Designing a minibinder for a DUF433 domain-containing protein

Our target is a DUF433 domain-containing protein from Cyanobacteriota.

Here is the target sequence: MGLVLKQEKPPLHADETGAVRVGQTRVLLETVVRAFQDGAPPEAIVQSYATLSLSDVYNAIGYYLRHRDAVETYLTQREQLAEAVEQRLDSVQSNLSSIRSRLLAQQNQ

And here is the starting minibinder: MSDLEIVIRGYVEGYIQLMRETGDEEELDVYYAKFERFMEKVAKVQGLDLEDLLDRFDEIYEEMTQ

The predicted pose of the binder on its target:
Amino acid sequence: MGLVLKQEKPPLHADETGAVRVGQTRVLLETVVRAFQDGAPPEAIVQSYATLSLSDVYNAIGYYLRHRDAVETYLTQREQLAEAVEQRLDSVQSNLSSIRSRLLAQQNQ
Amino acid sequence: MSDLEIVIRGYVEGYIQLMRETGDEEELDVYYAKFERFMEKVAKVQGLDLEDLLDRFDEIYEEMTQ
């Protein structure tokens, strides 16, 4: 008998609000998945979030790729709720979009 | 006031207003998540420490709620 293959659960857990987090950290599933979709490899994601293990990031992305519809539904519902919240707060947020764009355009080292 | 400070203050103001209007935990959580994800992008582009940016949110929150 060679390599013994063990059954493993994804390194994901839901907190008391229903938010799904990665590993034994507070890092949100959407943070990892959306960074991956924006082109960040797992190694770069771990550099941005020192509490994550590389294996947990790869496993979270693997879970997303195996369950794309369910995870996208979850992420989209959270993003739609966040957008609805922002629209309700529009007077506070109305002047931020250009400033946010400037911040992302700055490439400081 | 820097662009970064302006944006962080804007998110804190929105968070406080949301808390006063509904206090809905899910709404607060998704709003903070949006802030956190934006700060992650800023930290990467500008070579900043994400934890420092998140701490700044907390500091401004305490200032505005004192």

All the structures and binding outcomes we discuss are computed, and none has been measured.

We begin with F38W. The binder's F38 rests against the target's R100, L103 and L104. With this mutation, predicted affinity roughly matches that of the start, which remains our working design. The tryptophan keeps R100 and L104 but loses L103, while binder Y11 gains a hydrogen bond to R100, so the changes may offset each other.

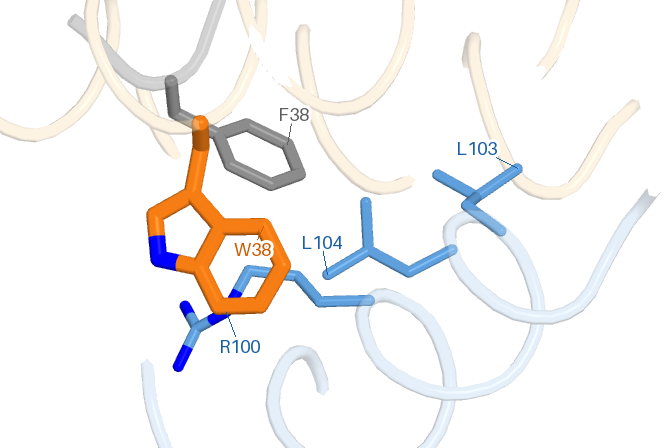
F38W, with the old side chain in gray, the new one in orange, and target R100, L103 and L104 in blue. The close-ups each come from a single predicted structure, whose polar contacts are dashed; some don't hold up in repeat predictions, and the text doesn't count them.

Trial two pairs Y11L with E27L. Binder Y11 lies against target R100, while E27 touches L81 and V85 and forms a salt bridge with R88. With both leucines in place, the binder is predicted to fall far short of the working design. It cannot be placed reliably on the target, so we can only suspect that the lost ring or charge matters.

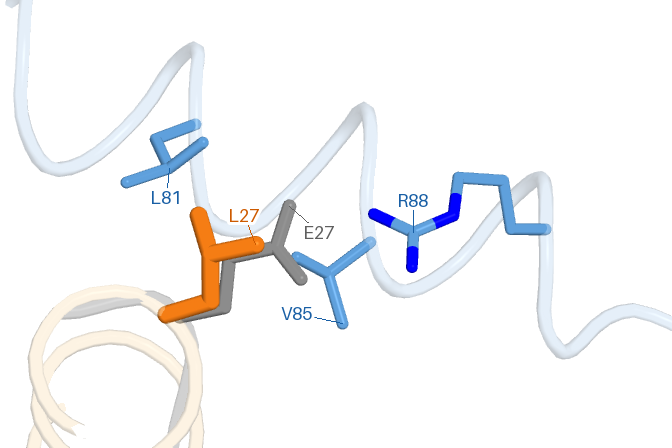
E27L, laid onto the earlier design's pose, with target L81, V85 and R88.

Next come D3M and V7A. Both original residues touch target I99 and L103; D3 also pairs with the charge of R102, and V7 reaches R100. This variant is modelled as about as good a binder as the working design, which stands. Methionine lies along I99, R102 and L103, while alanine only grazes the surface. Added packing, including binder Y11 against target L96, may make up for the losses.

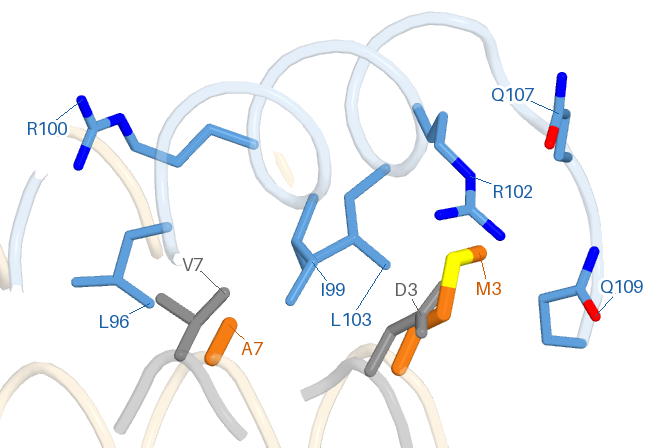
D3M and V7A near target L96, I99, R100, R102 and L103.

Trial four is E27I with K34L, replacing the binder's salt-bridge partners for target R88 and E86. The pair is expected to leave the binder holding less tightly than the working design. Isoleucine just brushes V85, leucine meets A82 and E86, and binder Q17, L18 and V30 lose contacts. Nonpolar side chains seem a poor exchange for these charge pairs.

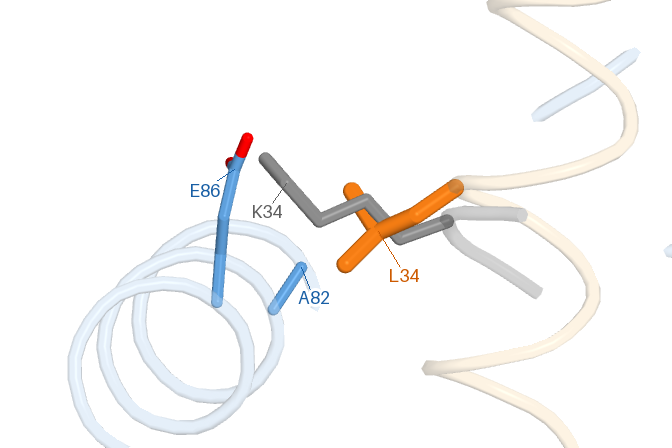
K34L beside target A82 and E86.

Now take E13R and R37W. Binder E13 has no steady partner, and R37 touches target R34. The variant's computed affinity is about level with the working design's, so neither is kept. The arginine skims target V92, and the tryptophan spreads over R34, A35 and D38. That broader contact brings no evident benefit.

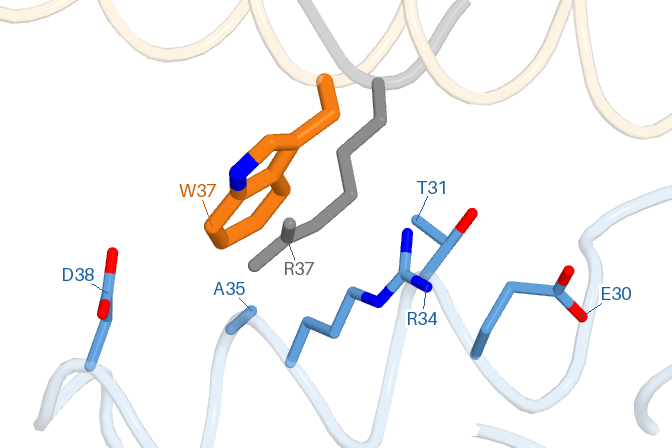
R37W with target E30, T31, R34, A35 and D38.

Trial six combines E27F and V45T. Binder E27 sits by target L81, V85 and R88, and V45 by L104 and Q107. With these in place, the binder is predicted to underperform the working design by a wide margin. No dependable bound arrangement emerges. Losing the R88 salt bridge is again a possible cause, though the threonine could contribute.

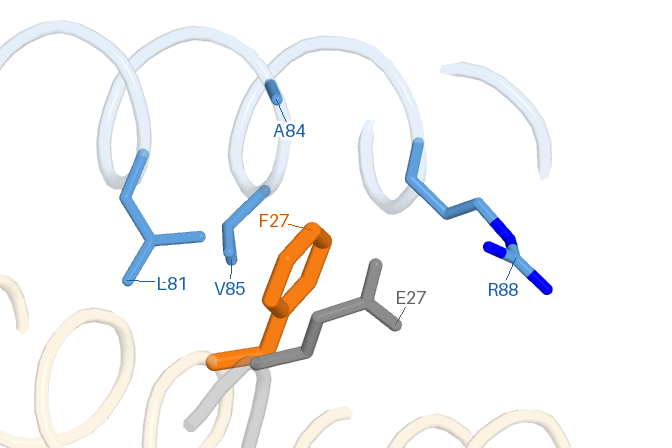
E27F with target L81, A84, V85 and R88.

Then we have F38Y and V42W. Binder F38 contacts target R100, L103 and L104, and V42 shares L103. In the prediction, this variant binds about as well as the working design, which stays. Tyrosine holds R100 and L104, and tryptophan reaches L103 and Q106. Binder Q46 loses its hydrogen bonds to that latter pair, perhaps cancelling any gain.

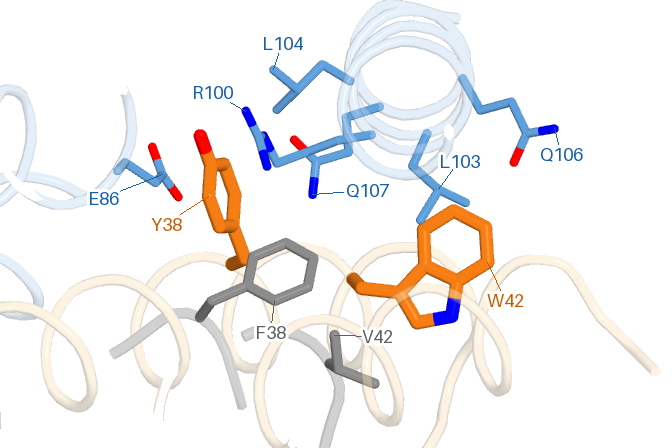
F38Y and V42W near target R100, L103, L104 and Q106.

Trial eight brings R37I and V45I, where the binder's arginine touches target R34 and its valine touches L104 and Q107. We expect these to leave binding about as tight, and the working design is unchanged. I37 meets target E30, and I45 keeps valine's partners, so its extra carbon seems to add little. Binder E27 also slips off target L81.

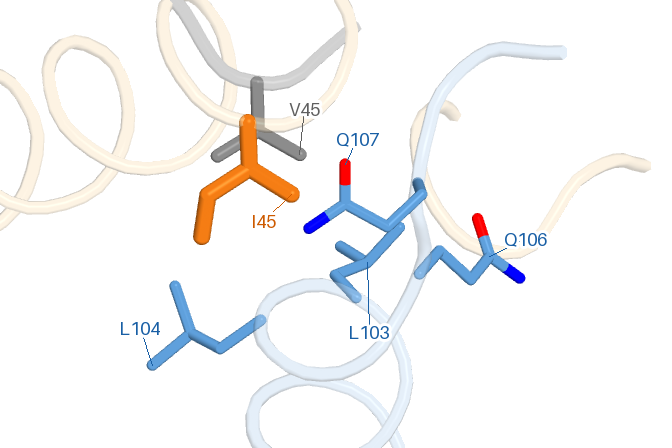
V45I among target L103, L104, Q106 and Q107.

Next are E27M and R37E, changing the binder's glutamate at target L81, V85 and R88 and its arginine at target R34. Predicted affinity decreases relative to the working design. Methionine retains only V85, E37 finds no lasting partner, and binder Q17, L18 and V30 lose contacts, as in trial four. This suggests that E27 helps seat the whole region.

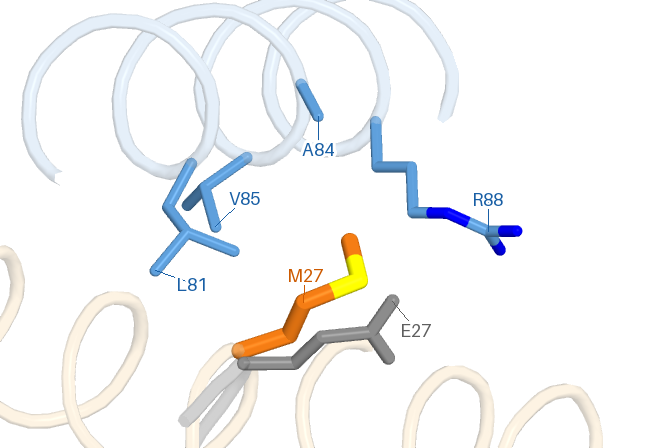
E27M with target L81, A84, V85 and R88.

Trial ten makes I6M and G10A. Binder I6 lightly touches target L96 and I99, and G10's backbone hydrogen-bonds to Q93. With both in place, the modelled binder appears to match the working design, and neither carries forward. Alanine keeps that bond and adds L96, while methionine makes no steady contact. Gains and losses, here and elsewhere, may balance.

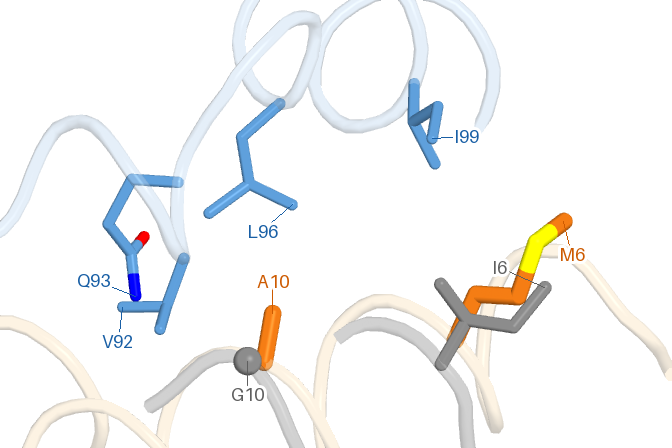
G10A and I6M near target V92, Q93, L96 and I99.

Now consider E21L and K34Q. Binder E21 grazes target R88 and L89, and K34 forms its salt bridge with E86. This variant is predicted to be a worse binder than the working design. Leucine scarcely reaches R88, glutamine only brushes A82, and binder Q17 leaves target L89. As with K34L, the missing positive charge opposite E86 is a plausible cause.

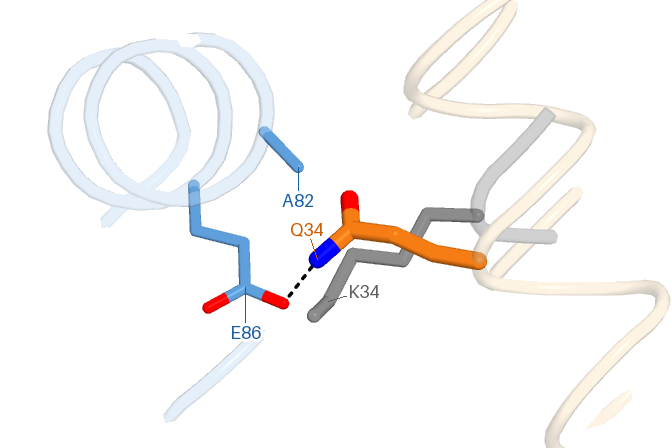
K34Q beside target A82 and E86.

Trial twelve joins D29S and K34R. Binder D29 forms salt bridges with target R21 and R78 but sits near the like-charged D15; K34 pairs with E86. The mutations are expected to tighten binding, and this variant becomes the working design. Serine hydrogen-bonds to R78. Arginine keeps the E86 bridge, lies against A82 and hydrogen-bonds to the backbone of E79. Relieved repulsion, arginine's longer reach, or both could be responsible.

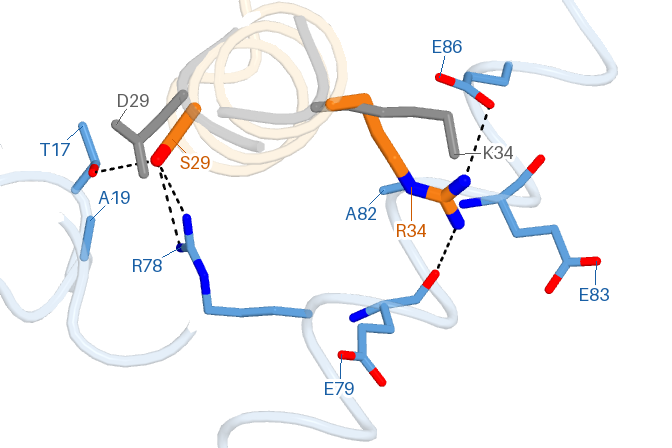
D29S and K34R near target T17, R78, E79, A82 and E86.

On that background come V7M and Y31F. Binder V7 contacts target I99, R100 and L103, and Y31 covers V85, E86 and L89. Computed affinity is about the same, so the working design stands. Methionine adds L96 and phenylalanine adds V92. The original side chains may already supply most of the useful packing.

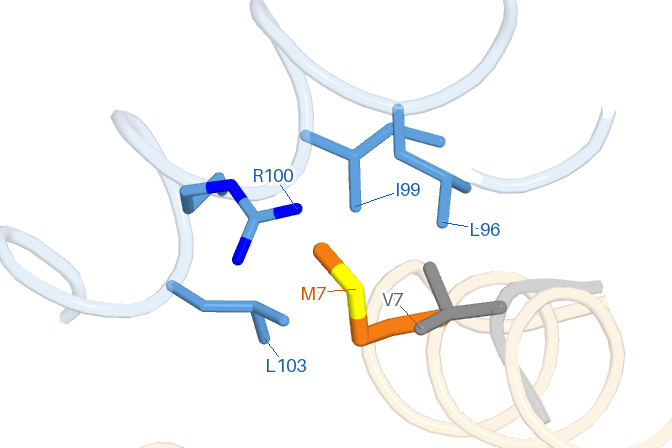
V7M among target L96, I99, R100 and L103.

Trial fourteen is G10L with L18I. Binder G10 now only skims target L96, and L18 rests on V85. With these in place, the binder is predicted to outbind the working design, and both carry forward. L10 settles against N95 and L96, I18 spans V85 and L89, and binder V7 and Y11 also engage L96. Fuller coverage of this largely hydrophobic surface probably helps, though we cannot credit either mutation alone.

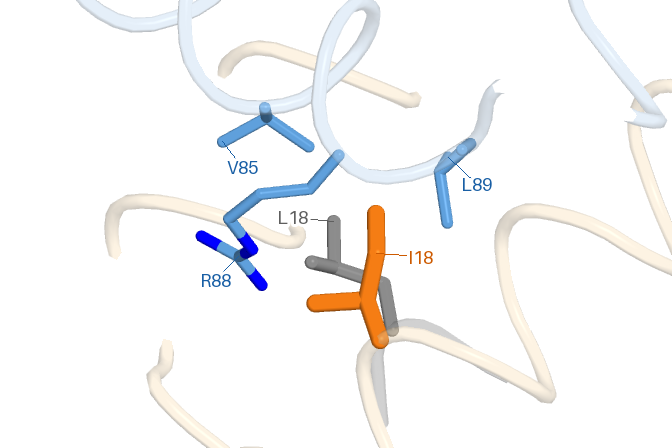
L18I with target V85, R88 and L89.

Next is R37I by itself. Binder R37 now makes only glancing contact with target E30 and R34. The variant is modelled as a better binder and becomes the working design. Isoleucine nestles against target L28, and binder E51 gains contact with target R26. A nonpolar partner likely suits isoleucine. In trial eight it met E30 instead, without a gain, so its value seems to depend on the accompanying mutations.

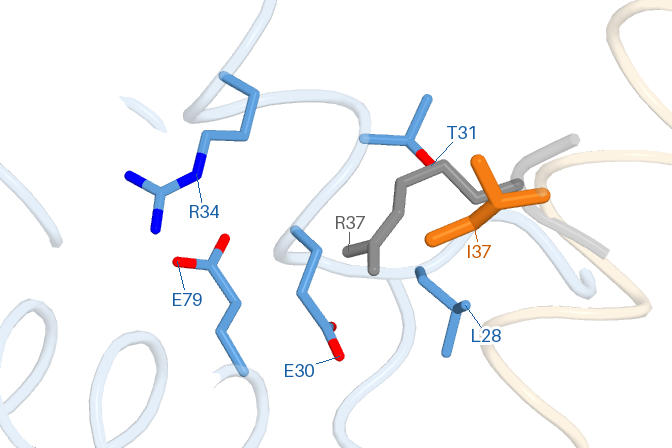
R37I with target L28, E30, T31, R34 and E79.

Trial sixteen makes E36Y and I37K. Binder E36 has a salt bridge with target R21, and I37 touches L28. The pair is expected to loosen binding, so we keep the working design. Tyrosine meets T31, and lysine has no stable contact. Binder D55 and D58 gain salt bridges to target R26 as E51 loses its packing there, but these apparently cannot repay the losses at R21 and L28.

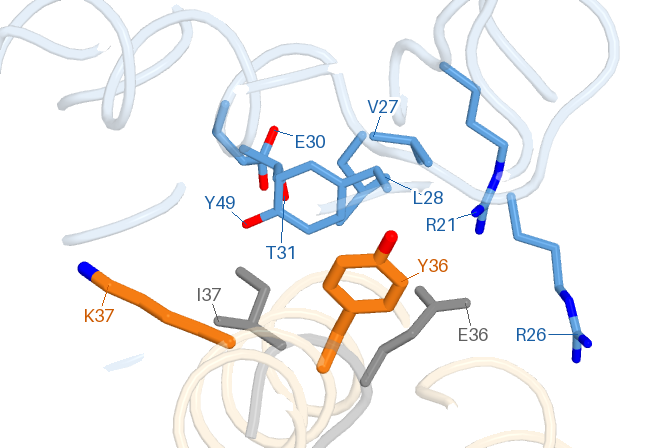
E36Y and I37K near target R21, R26, L28 and T31.

The best design overall therefore comes from trial fifteen. It carries G10L, L18I, D29S, K34R and R37I, and is predicted to bind far better than the start, with a confidently modelled interface.

Here is its sequence: MSDLEIVIRLYVEGYIQIMRETGDEEELSVYYARFEIFMEKVAKVQGLDLEDLLDRFDEIYEEMTQ

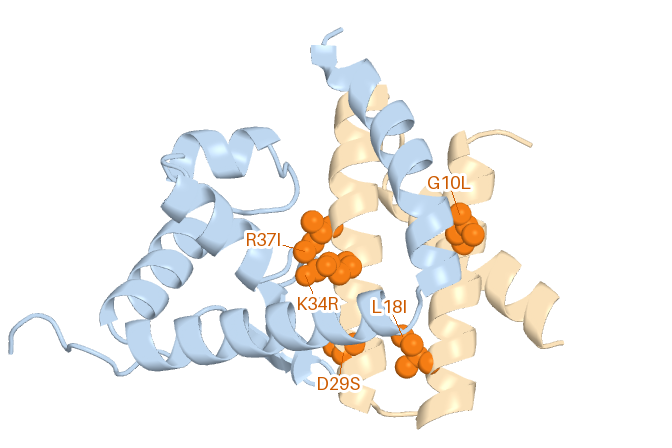
The whole final complex, with the target in pale blue, the binder in pale orange, and side chains that differ from the start as orange spheres.

So what does this target want? The predictions favor hydrophobic coverage of its helical surface from L81 to L104. On the binder, that means isoleucine at 18 and an aromatic ring at 31 for target V85 and L89, leucine at 10 and tyrosine at 11 for L96, a nonpolar residue at 7 for I99 and L103, and an aromatic at 38 for R100 and L104. Isoleucine at 37 is favored when it can reach target L28.

They also favor well-placed polar groups on the binder: glutamate at 27 for target R88, arginine at 34 for E86 and the E79 backbone, serine at 29 for R78, and glutamate at 36 for R21. They argue against making position 27 hydrophobic, removing the positive charge at 34, or giving up the contacts at 36 and 37 together, although each warning rests on paired mutations. Extra bulk at 7, 38, 42 or 45 brings no clear predicted gain.